Target, a putative pterin-4-alpha-carbinolamine dehydratase from Flavobacteriales: MRKKLDDSQIIESLSRLTLDWVLEDGFLKKSFKFKNFDNAIKFIKKVSVKCEEINHHPKWTNIYNTIDIELNTHDINGISELDFKLSEYMNITYNEVESD

Starting binder, a 122-residue nanobody (VHH): QLQLVESGGGLVQAGGSLRLSCTASGFNYLAGWFRQGPGKEREFVASIFWKIPRIYYADSVKGRFTISRDNAKNTLYLQMNSLKSEDTAVYYCATSKRLTGKIPRPDFYDYWGKGTRVTVSS

The two are predicted to dock like this:
Amino acid sequence: MRKKLDDSQIIESLSRLTLDWVLEDGFLKKSFKFKNFDNAIKFIKKVSVKCEEINHHPKWTNIYNTIDIELNTHDINGISELDFKLSEYMNITYNEVESD
Amino acid sequence: QLQLVESGGGLVQAGGSLRLSCTASGFNYLAGWFRQGPGKEREFVASIFWKIPRIYYADSVKGRFTISRDNAKNTLYLQMNSLKSEDTAVYYCATSKRLTGKIPRPDFYDYWGKGTRVTVSS
């Protein structure tokens, strides 16, 4: 069930994320920086499996070892719990990829 | 092009009170007051979320200062009571178009006023 979160719900969810994200211009945003390009690609591959599982996909831009992420729930024109589910999965995946 | 204009500063005796105002063309998520004393770095004073009842104070002003807002007038206030000489500073109003789950540092604020001077005499 996709419901648009209000500002209070968004603030609480932001505070629970293991790595910091921000809301700006209607998008949850984060920039991830990796040790090298290979790790950035590993991140994309792992996260893309999750995106297909939950049928929820980010706007993302990769330049070398940096990936800029923007998340929203387009069909409700807002932020939903799916955006936070995916953002936390990305946080966990980043930490795994950057660990040996 | 967001403009913030502070007012209400001046000279006041220790133990006195002042009310600062900040008028803007619009606030978004977070608004706050900062201050910079002579020879010191700019420091956090108080912040308020523009749309929810969430307020933060620096420990040095808790119980003496009150931040408030009037959303209809796009105005942020700082009521300063029991003023001390240590409160002498230029007071700055600031706002951010970004929302975070933590109290942001000064570099998180996107727009700043030019400041209003408060001098507390003994």
């Amino acid at each position: 069930m996709r419901k648009k979160l209000d500002d209070s719900q968004i603030i609480e969810s932001l505070s629970r994320l293991t790595l910091d994200w921000v809301l700006e211009d209607g998008f949850l945003k984060k920039s991830f920086k990796f040790k090298n390009f290979d790790n950035a690609i590993k991140f994309i591959k792992k996260v893309s499996v999750k995106c297909e599982e939950i049928n929820h996909h980010p706007k993302w831009t990769n330049i070398y070892n940096t990936i800029d992420i923007e998340l929203n729930t387009h069909d409700i024109n807002g932020i939903s719990e799916l955006d936070f589910k995916l953002s936390e999965y990305m946080n966990i995946t980043y930490n795994e990829v950057e660990s040996d | 092009q967001l403009q913030l204009v502070e007012s209400g500063g001046g000279l006041v005796q220790a133990g006195g009170s002042l009310r600062l105002s900040c008028t803007a063309s619009g606030f978004n998520y977070l608004a706050g007051w900062f201050r910079q004393g002579p020879g010191k770095e700019r420091e956090f004073v108080a912040s308020i979320f523009w749309k929810i009842p969430r307020i933060y104070y620096a420990d040095s002003v808790k119980g003496r200062f009150t931040i408030s807002r009037d959303n209809a007038k796009n105005t942020l206030y700082l009521q300063m009571n029991s003023l001390k000489s240590e409160d002498t500073a230029v007071y700055y109003c600031a706002t951010s178009k970004r929302l975070t789950g933590k109290i942001p540092r000064p570099d998180f604020y996107d727009y700043w006023g030019k400041g209003t001077r408060v001098t507390v005499s003994s």

The site on the target comprised helical residues D7, S8, I10, I11, E12, L14 and S15, loop residues L17, D20 and W21, and strand residues V22, L23 and E24. Numbering is sequential along each chain; below, residues numbered up to 24 are the target's and all higher ones are the binder's. All structures were predicted, and each effect came from comparing modelled interfaces, not from measurement. Each mutant was built on and compared with the reference, the best design so far.

The first mutant changed G to V at position 101 and K to L at 102. G101 grazed I11, L14 and S15, and K102 formed a salt bridge with D20. Computed binding was essentially unaltered, and the starting design remained the reference. V101 rested against L14 and S15, L102 still touched D20, and L99 and T100 gained contacts. The added packing may have offset the lost salt bridge.

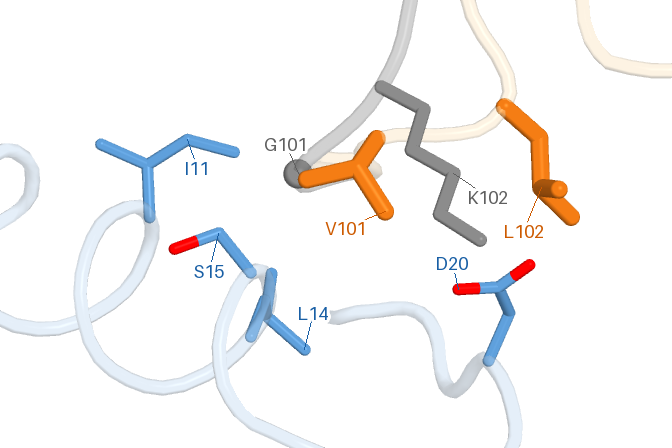
G to V at 101 and K to L at 102 (old side chains gray, new orange), with target I11, L14, S15 and D20 in blue. Dashes in these pictures mark polar contacts in a single prediction; some don't hold up in repeat predictions, and the text doesn't count them.

The next mutant combined K to H at position 51, R to E at 54, L to F at 99 and G to M at 101. K51 and G101 skimmed the helix, and R54 touched I11. L99 lay against I11, L14 and L23, with a backbone hydrogen bond to L23. The prediction was far worse. No reliable binding pose emerged, so the cause could not be traced.

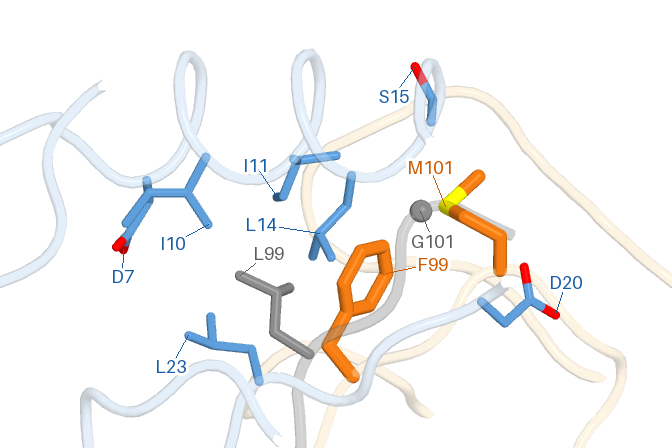
L to F at 99 and G to M at 101, near target I11, L14, S15 and L23.

L to F at position 99 was then paired with I to S at 52, where isoleucine had contacted S8 and I11. With these mutations, the predicted complex was much weaker. Its geometry was uncertain, but the ring may have crowded the space between helix and strand, while serine offered less nonpolar surface.

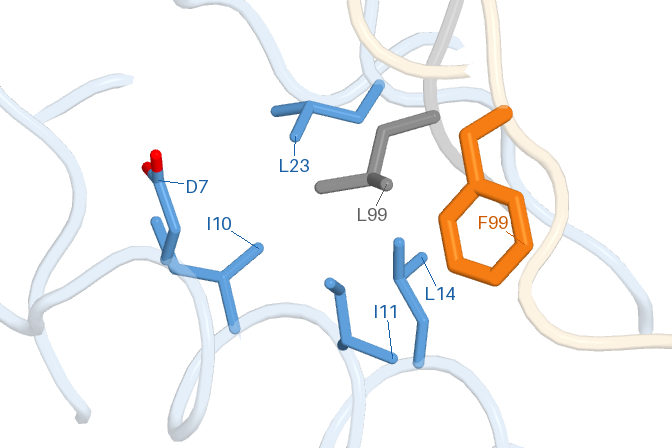
L to F at 99, among target I10, I11, L14 and L23.

R to L at position 98 and T to V at 100 altered the neighbours of L99. R98 had leaned on E24, and T100 had lightly touched I11, L14 and W21. Weaker binding was computed. The binder could not be placed with confidence; losing a positive charge near acidic E24 was one possible cause.

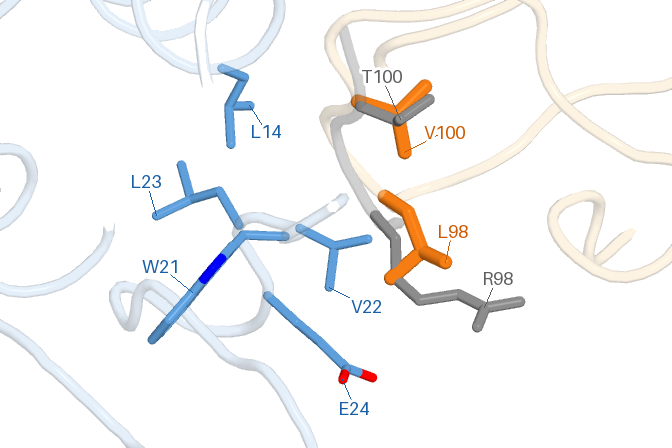
R to L at 98 and T to V at 100, beside target W21, V22, L23 and E24.

I to W at position 52 and L to Y at 99 replaced aliphatic contacts to I11 with aromatic residues. This mutant was predicted to be far worse. It had no well-defined pose, perhaps because one or both rings were too bulky.

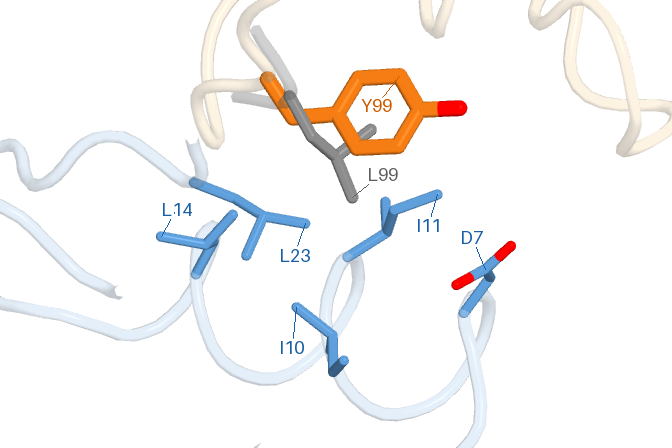
L to Y at 99, with target I11, L14 and L23.

Another mutant carried K to R at position 51, marginally in contact with D7, and L to H at 99, against I11, L14 and L23. When both were introduced, the modelled complex was weaker. Its contacts were unresolved, although a polar imidazole would be expected to suit that hydrophobic patch less well than leucine.

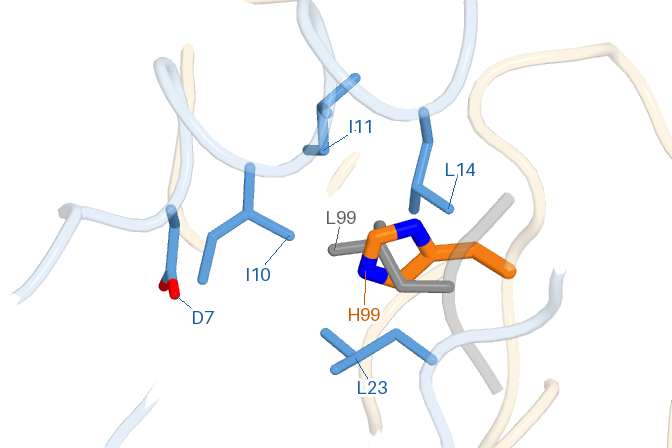
L to H at 99, with target D7, I11, L14 and L23.

Y to W at position 29, F to M at 49, R to Y at 98 and L to Y at 99 came together. The original residues touched L23, I11, E24 and the hydrophobic patch, respectively. Computed binding fell sharply. No dependable pose was found, as in the earlier mutants with a ring at 99, which made that mutation a suspect.

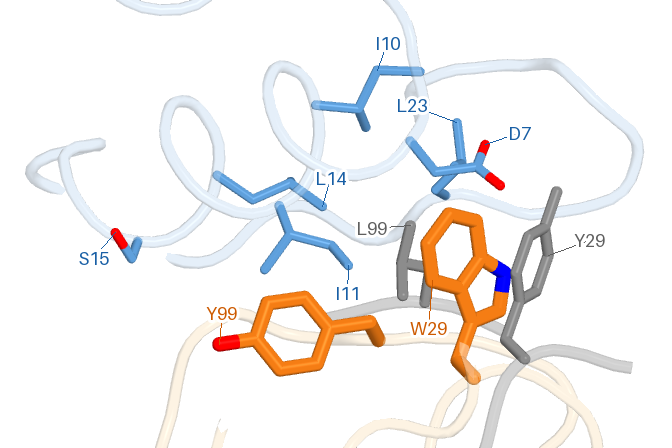
L to Y at 99 and Y to W at 29, near target I11, L14 and L23.

The next mutations were N to G at position 28, F to Y at 49, K to T at 51 and I to V at 52. N28 had no stable contact, F49 touched I11, K51 brushed D7, and I52 met S8 and I11. The prediction was better, and this mutant became the reference. T51 hydrogen-bonded to D7, V52 reached D7 as well as S8 and I11, Y49 stayed on I11, and G28 remained off the target. Shorter side chains at 51 and 52 may have fitted the helix more closely, though no mutation was tested alone.

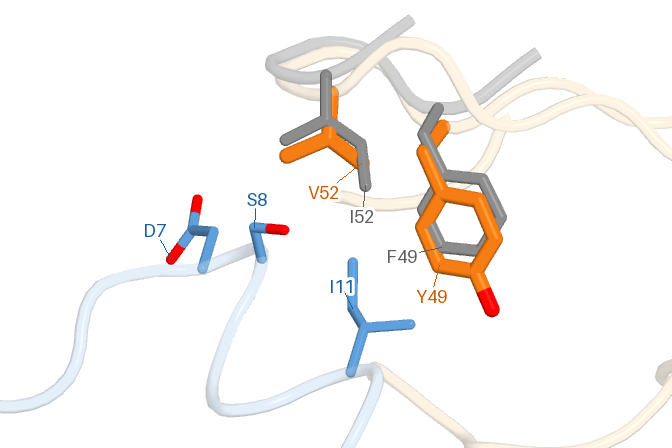
I to V at 52 and F to Y at 49, with target D7, S8 and I11.

A to L at position 31 and D to E at 107 changed residues with no persistent target contact. With them, the predicted complex was about the same, and neither was kept. The new side chains also failed to engage the target, which probably explained the result.

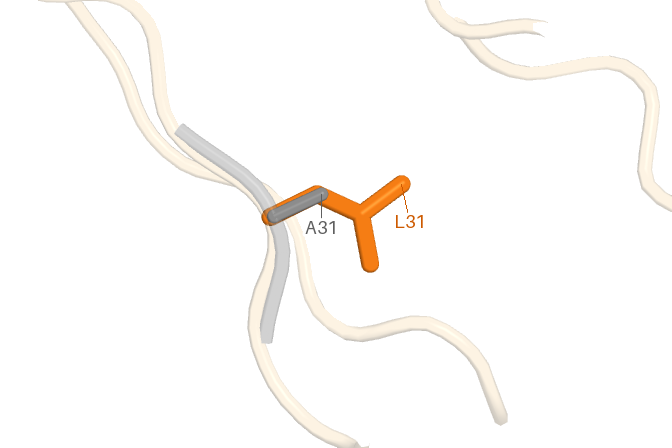
A to L at 31, with no target residue near enough to draw.

L to I at position 30, which had no regular contact, accompanied K to R at 102, the salt-bridge partner of D20. Tighter binding was computed, and both mutations entered the reference. R102 lay against D20 and hydrogen-bonded to the backbone of L14 and L17, R98 gained V22, and I30 stayed clear of the target. Arginine's broad guanidinium group can reach several backbone carbonyls at once, a plausible advantage, although I30 could have contributed indirectly.

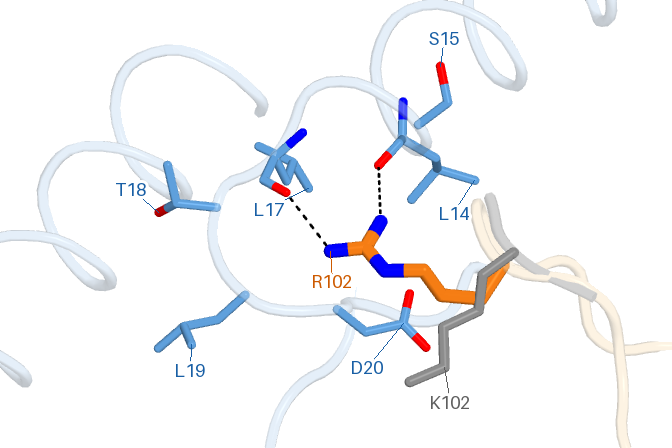
K to R at 102, beside target L14, S15, L17 and D20.

Y to L at position 49, T to I at 51, R to E at 54 and G to N at 101 followed. Y49 and R54 touched I11, R54 also paired with E12, T51 bonded to D7, and G101 grazed L14, S15 and W21. The prediction was far worse. L49 and E54 disengaged, and I51 traded the hydrogen bond for packing on D7 and I11. N101 bonded to the backbone of L17, L19 and W21, but this apparently could not make up for the losses and for an acid placed near E12.

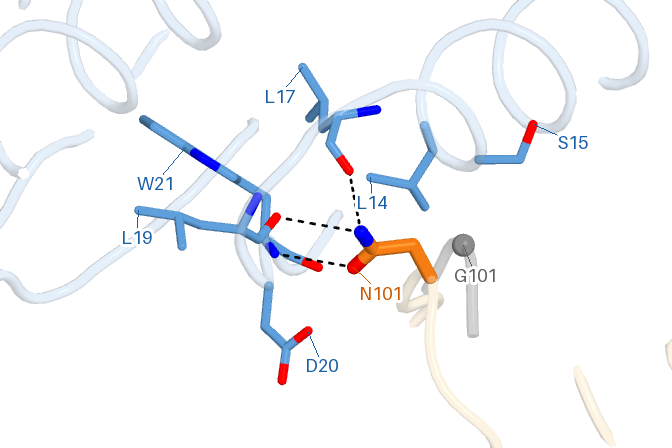
G to N at 101, with target L14, L17, L19 and W21.

L to F at position 99, on the hydrophobic patch, was combined with G to E at 101, loosely adjoining L14, S15 and W21. Once these were introduced, the modelled complex was much weaker. No trustworthy pose remained; crowding by the ring and repulsion between E101 and D20 were both possible.

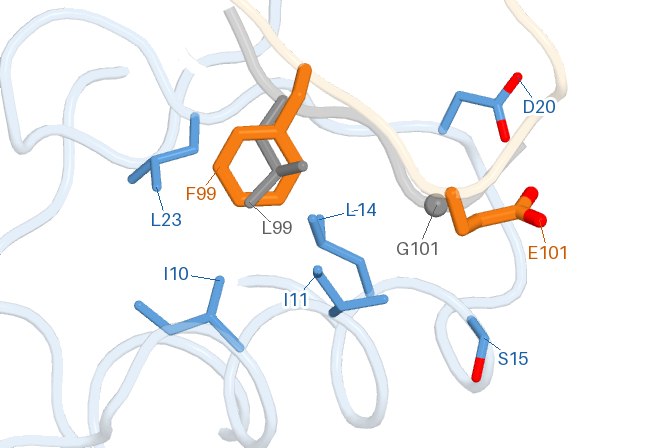
L to F at 99 and G to E at 101, near target I11, L14, D20 and L23.

R to P at position 54 replaced the partner of I11 and E12, and G to S at 101 added a side chain beside L14 and S15. Computed binding weakened. S101 settled against those residues, but P54 made no lasting contact, V52 left I11, and R102 lost its bond to L17. Removing the arginine, or constraining the backbone with proline, may have outweighed the new packing.

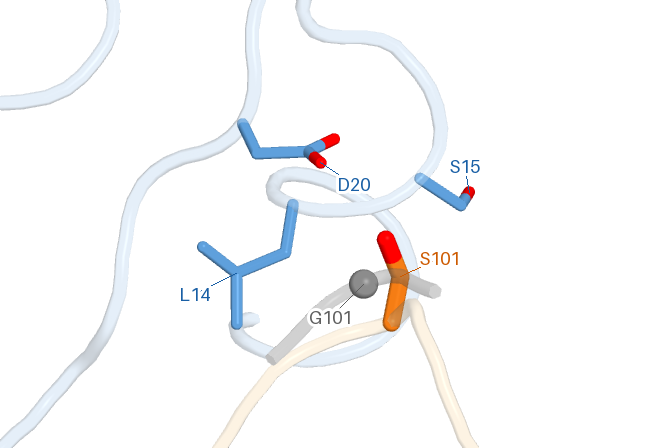
G to S at 101, with target L14, S15 and D20.

T to H at position 51 and L to E at 99 changed the residues facing D7 and the hydrophobic patch. The mutant was predicted to be far worse. H51 hardly reached D7, and F108 lost V22. E99 kept the backbone bond to L23 and touched I11 and L14, but no longer packed against L23. Burying a carboxylate among nonpolar side chains was probably costly, as was losing the bond to D7.

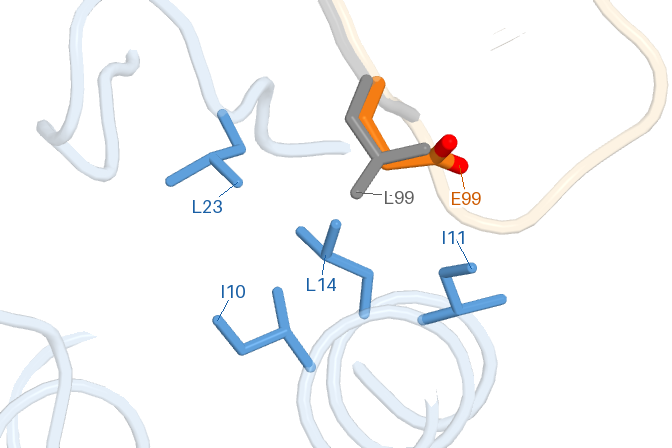
L to E at 99, among target I10, I11, L14 and L23.

Y to N at position 29 was paired with R to I at 102. Y29 had touched L23, and R102 had engaged D20 and the backbone of L14 and L17. With this pair, the predicted complex was much weaker. The pose was uncertain, but an isoleucine side chain cannot donate arginine's hydrogen bonds, which may have contributed.

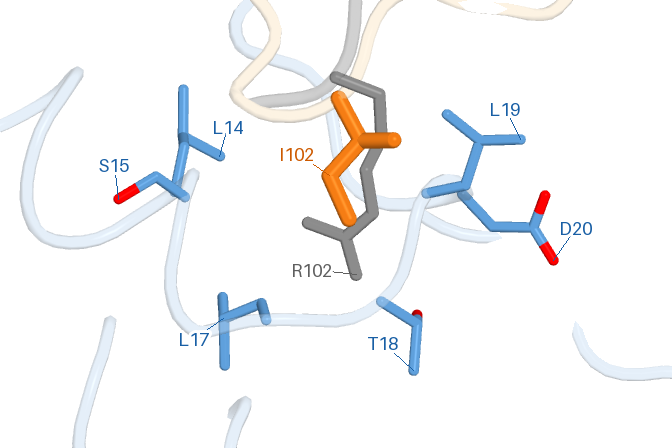
R to I at 102, beside target L14, L17 and D20.

P to R at position 104 and P to L at 106 replaced prolines that had no stable target contact. Computed binding was tighter, and this mutant became the reference. Neither new residue engaged the target. Elsewhere, R105 formed a salt bridge with D20, R102 packed against S15, and R54 hydrogen-bonded to S8, while Y29 left L23. Removing the prolines may have let the binder's loop settle differently.

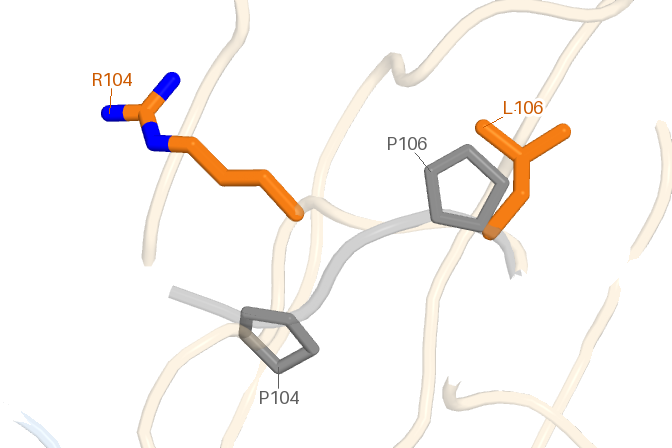
P to R at 104 and P to L at 106, with the old binder overlaid on the new pose and no target residue close enough to draw.

R to S at both positions 54 and 102 came next. R54 had engaged S8 and I11, and R102 had engaged S15, L17 and D20. The prediction was far worse. No pose could be assigned reliably; serine presumably lacked the reach and charge to replace the arginines.

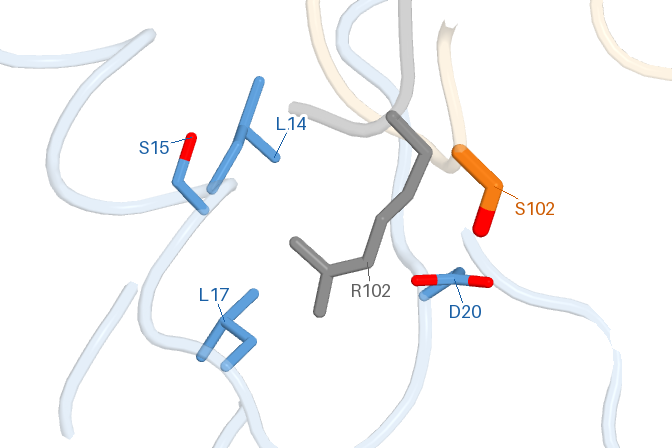
R to S at 102, overlaid on the earlier design's pose, with target L14, S15, L17 and D20.

Another mutant joined T to S at position 51, R to E at 105, D to E at 107 and F to T at 108. T51 bonded to D7, R105 paired with D20, D107 had no regular partner, and F108 covered D20 and V22. When these were introduced, the modelled complex was much weaker. S51 kept the bond to D7, but E105, E107 and T108 made no stable contacts, and R102 lost its backbone bonds. Charge reversal near D20 and loss of the aromatic ring were the likelier causes.

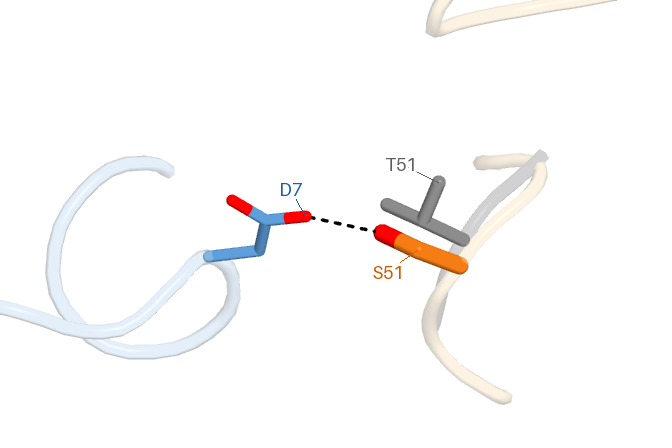
T to S at 51, with target D7.

R to Q at position 54 and R to L at 102 replaced the arginines holding S8 and I11, and S15, L17 and D20, respectively. Much weaker binding was computed. Q54 disengaged, L102 only packed against D20, V52 left D7, and R105 lost its salt bridge. Leucine had been tolerated at 102 when it replaced lysine alongside V101, so the cost here probably reflected arginine's more extensive bonding, the mutation at 54, or both.

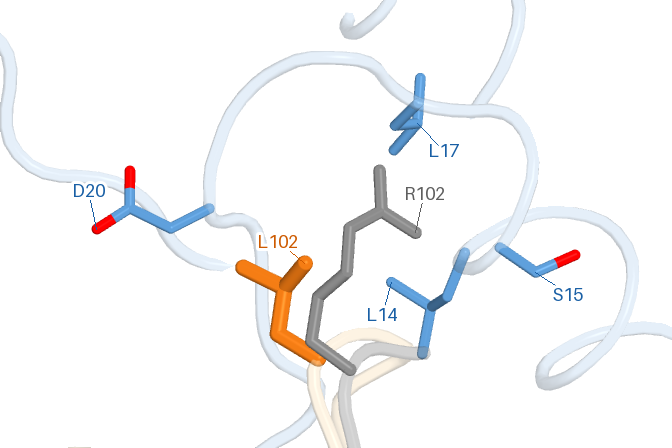
R to L at 102, beside target L14, S15, L17 and D20.

The best design carried G28, I30, Y49, T51, V52, R102, R104 and L106. It was predicted to bind far better than the starting nanobody, with a confidently modelled interface.

Final sequence: QLQLVESGGGLVQAGGSLRLSCTASGFGYIAGWFRQGPGKEREFVASIYWTVPRIYYADSVKGRFTISRDNAKNTLYLQMNSLKSEDTAVYYCATSKRLTGRIRRLDFYDYWGKGTRVTVSS

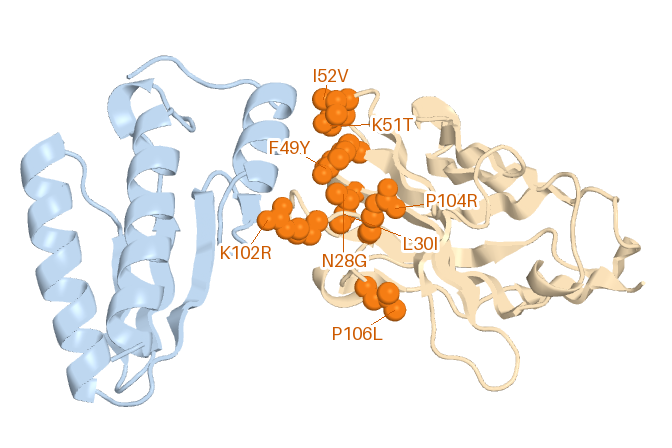
The final complex, with the target pale blue, the binder pale orange and side chains that differ from the start as orange spheres.

Overall, the predictions favored a hydrophobic centre with polar contacts on either side. At the centre, leucine at binder position 99 fitted against target I11, L14 and L23 and bonded to the L23 backbone. Along the helix, they favored an aromatic residue at 49, a small hydroxyl side chain at 51 for D7, a compact aliphatic residue at 52, and arginine at 54 for S8 and I11. Toward the loop and strand, they favored arginine at 102 for the target backbone and D20, arginine at 105 for D20, phenylalanine at 108 over D20 and V22, and arginine at 98 against V22 and E24. Arginine and leucine were jointly preferred to the prolines at 104 and 106.

Because every mutant carried several mutations, these preferences remained inferences. The predictions argued against a ring or a charge at 99, replacing the arginines at 54 and 102 with shorter, uncharged residues, and placing acids at 54 or 105, facing this already acidic site.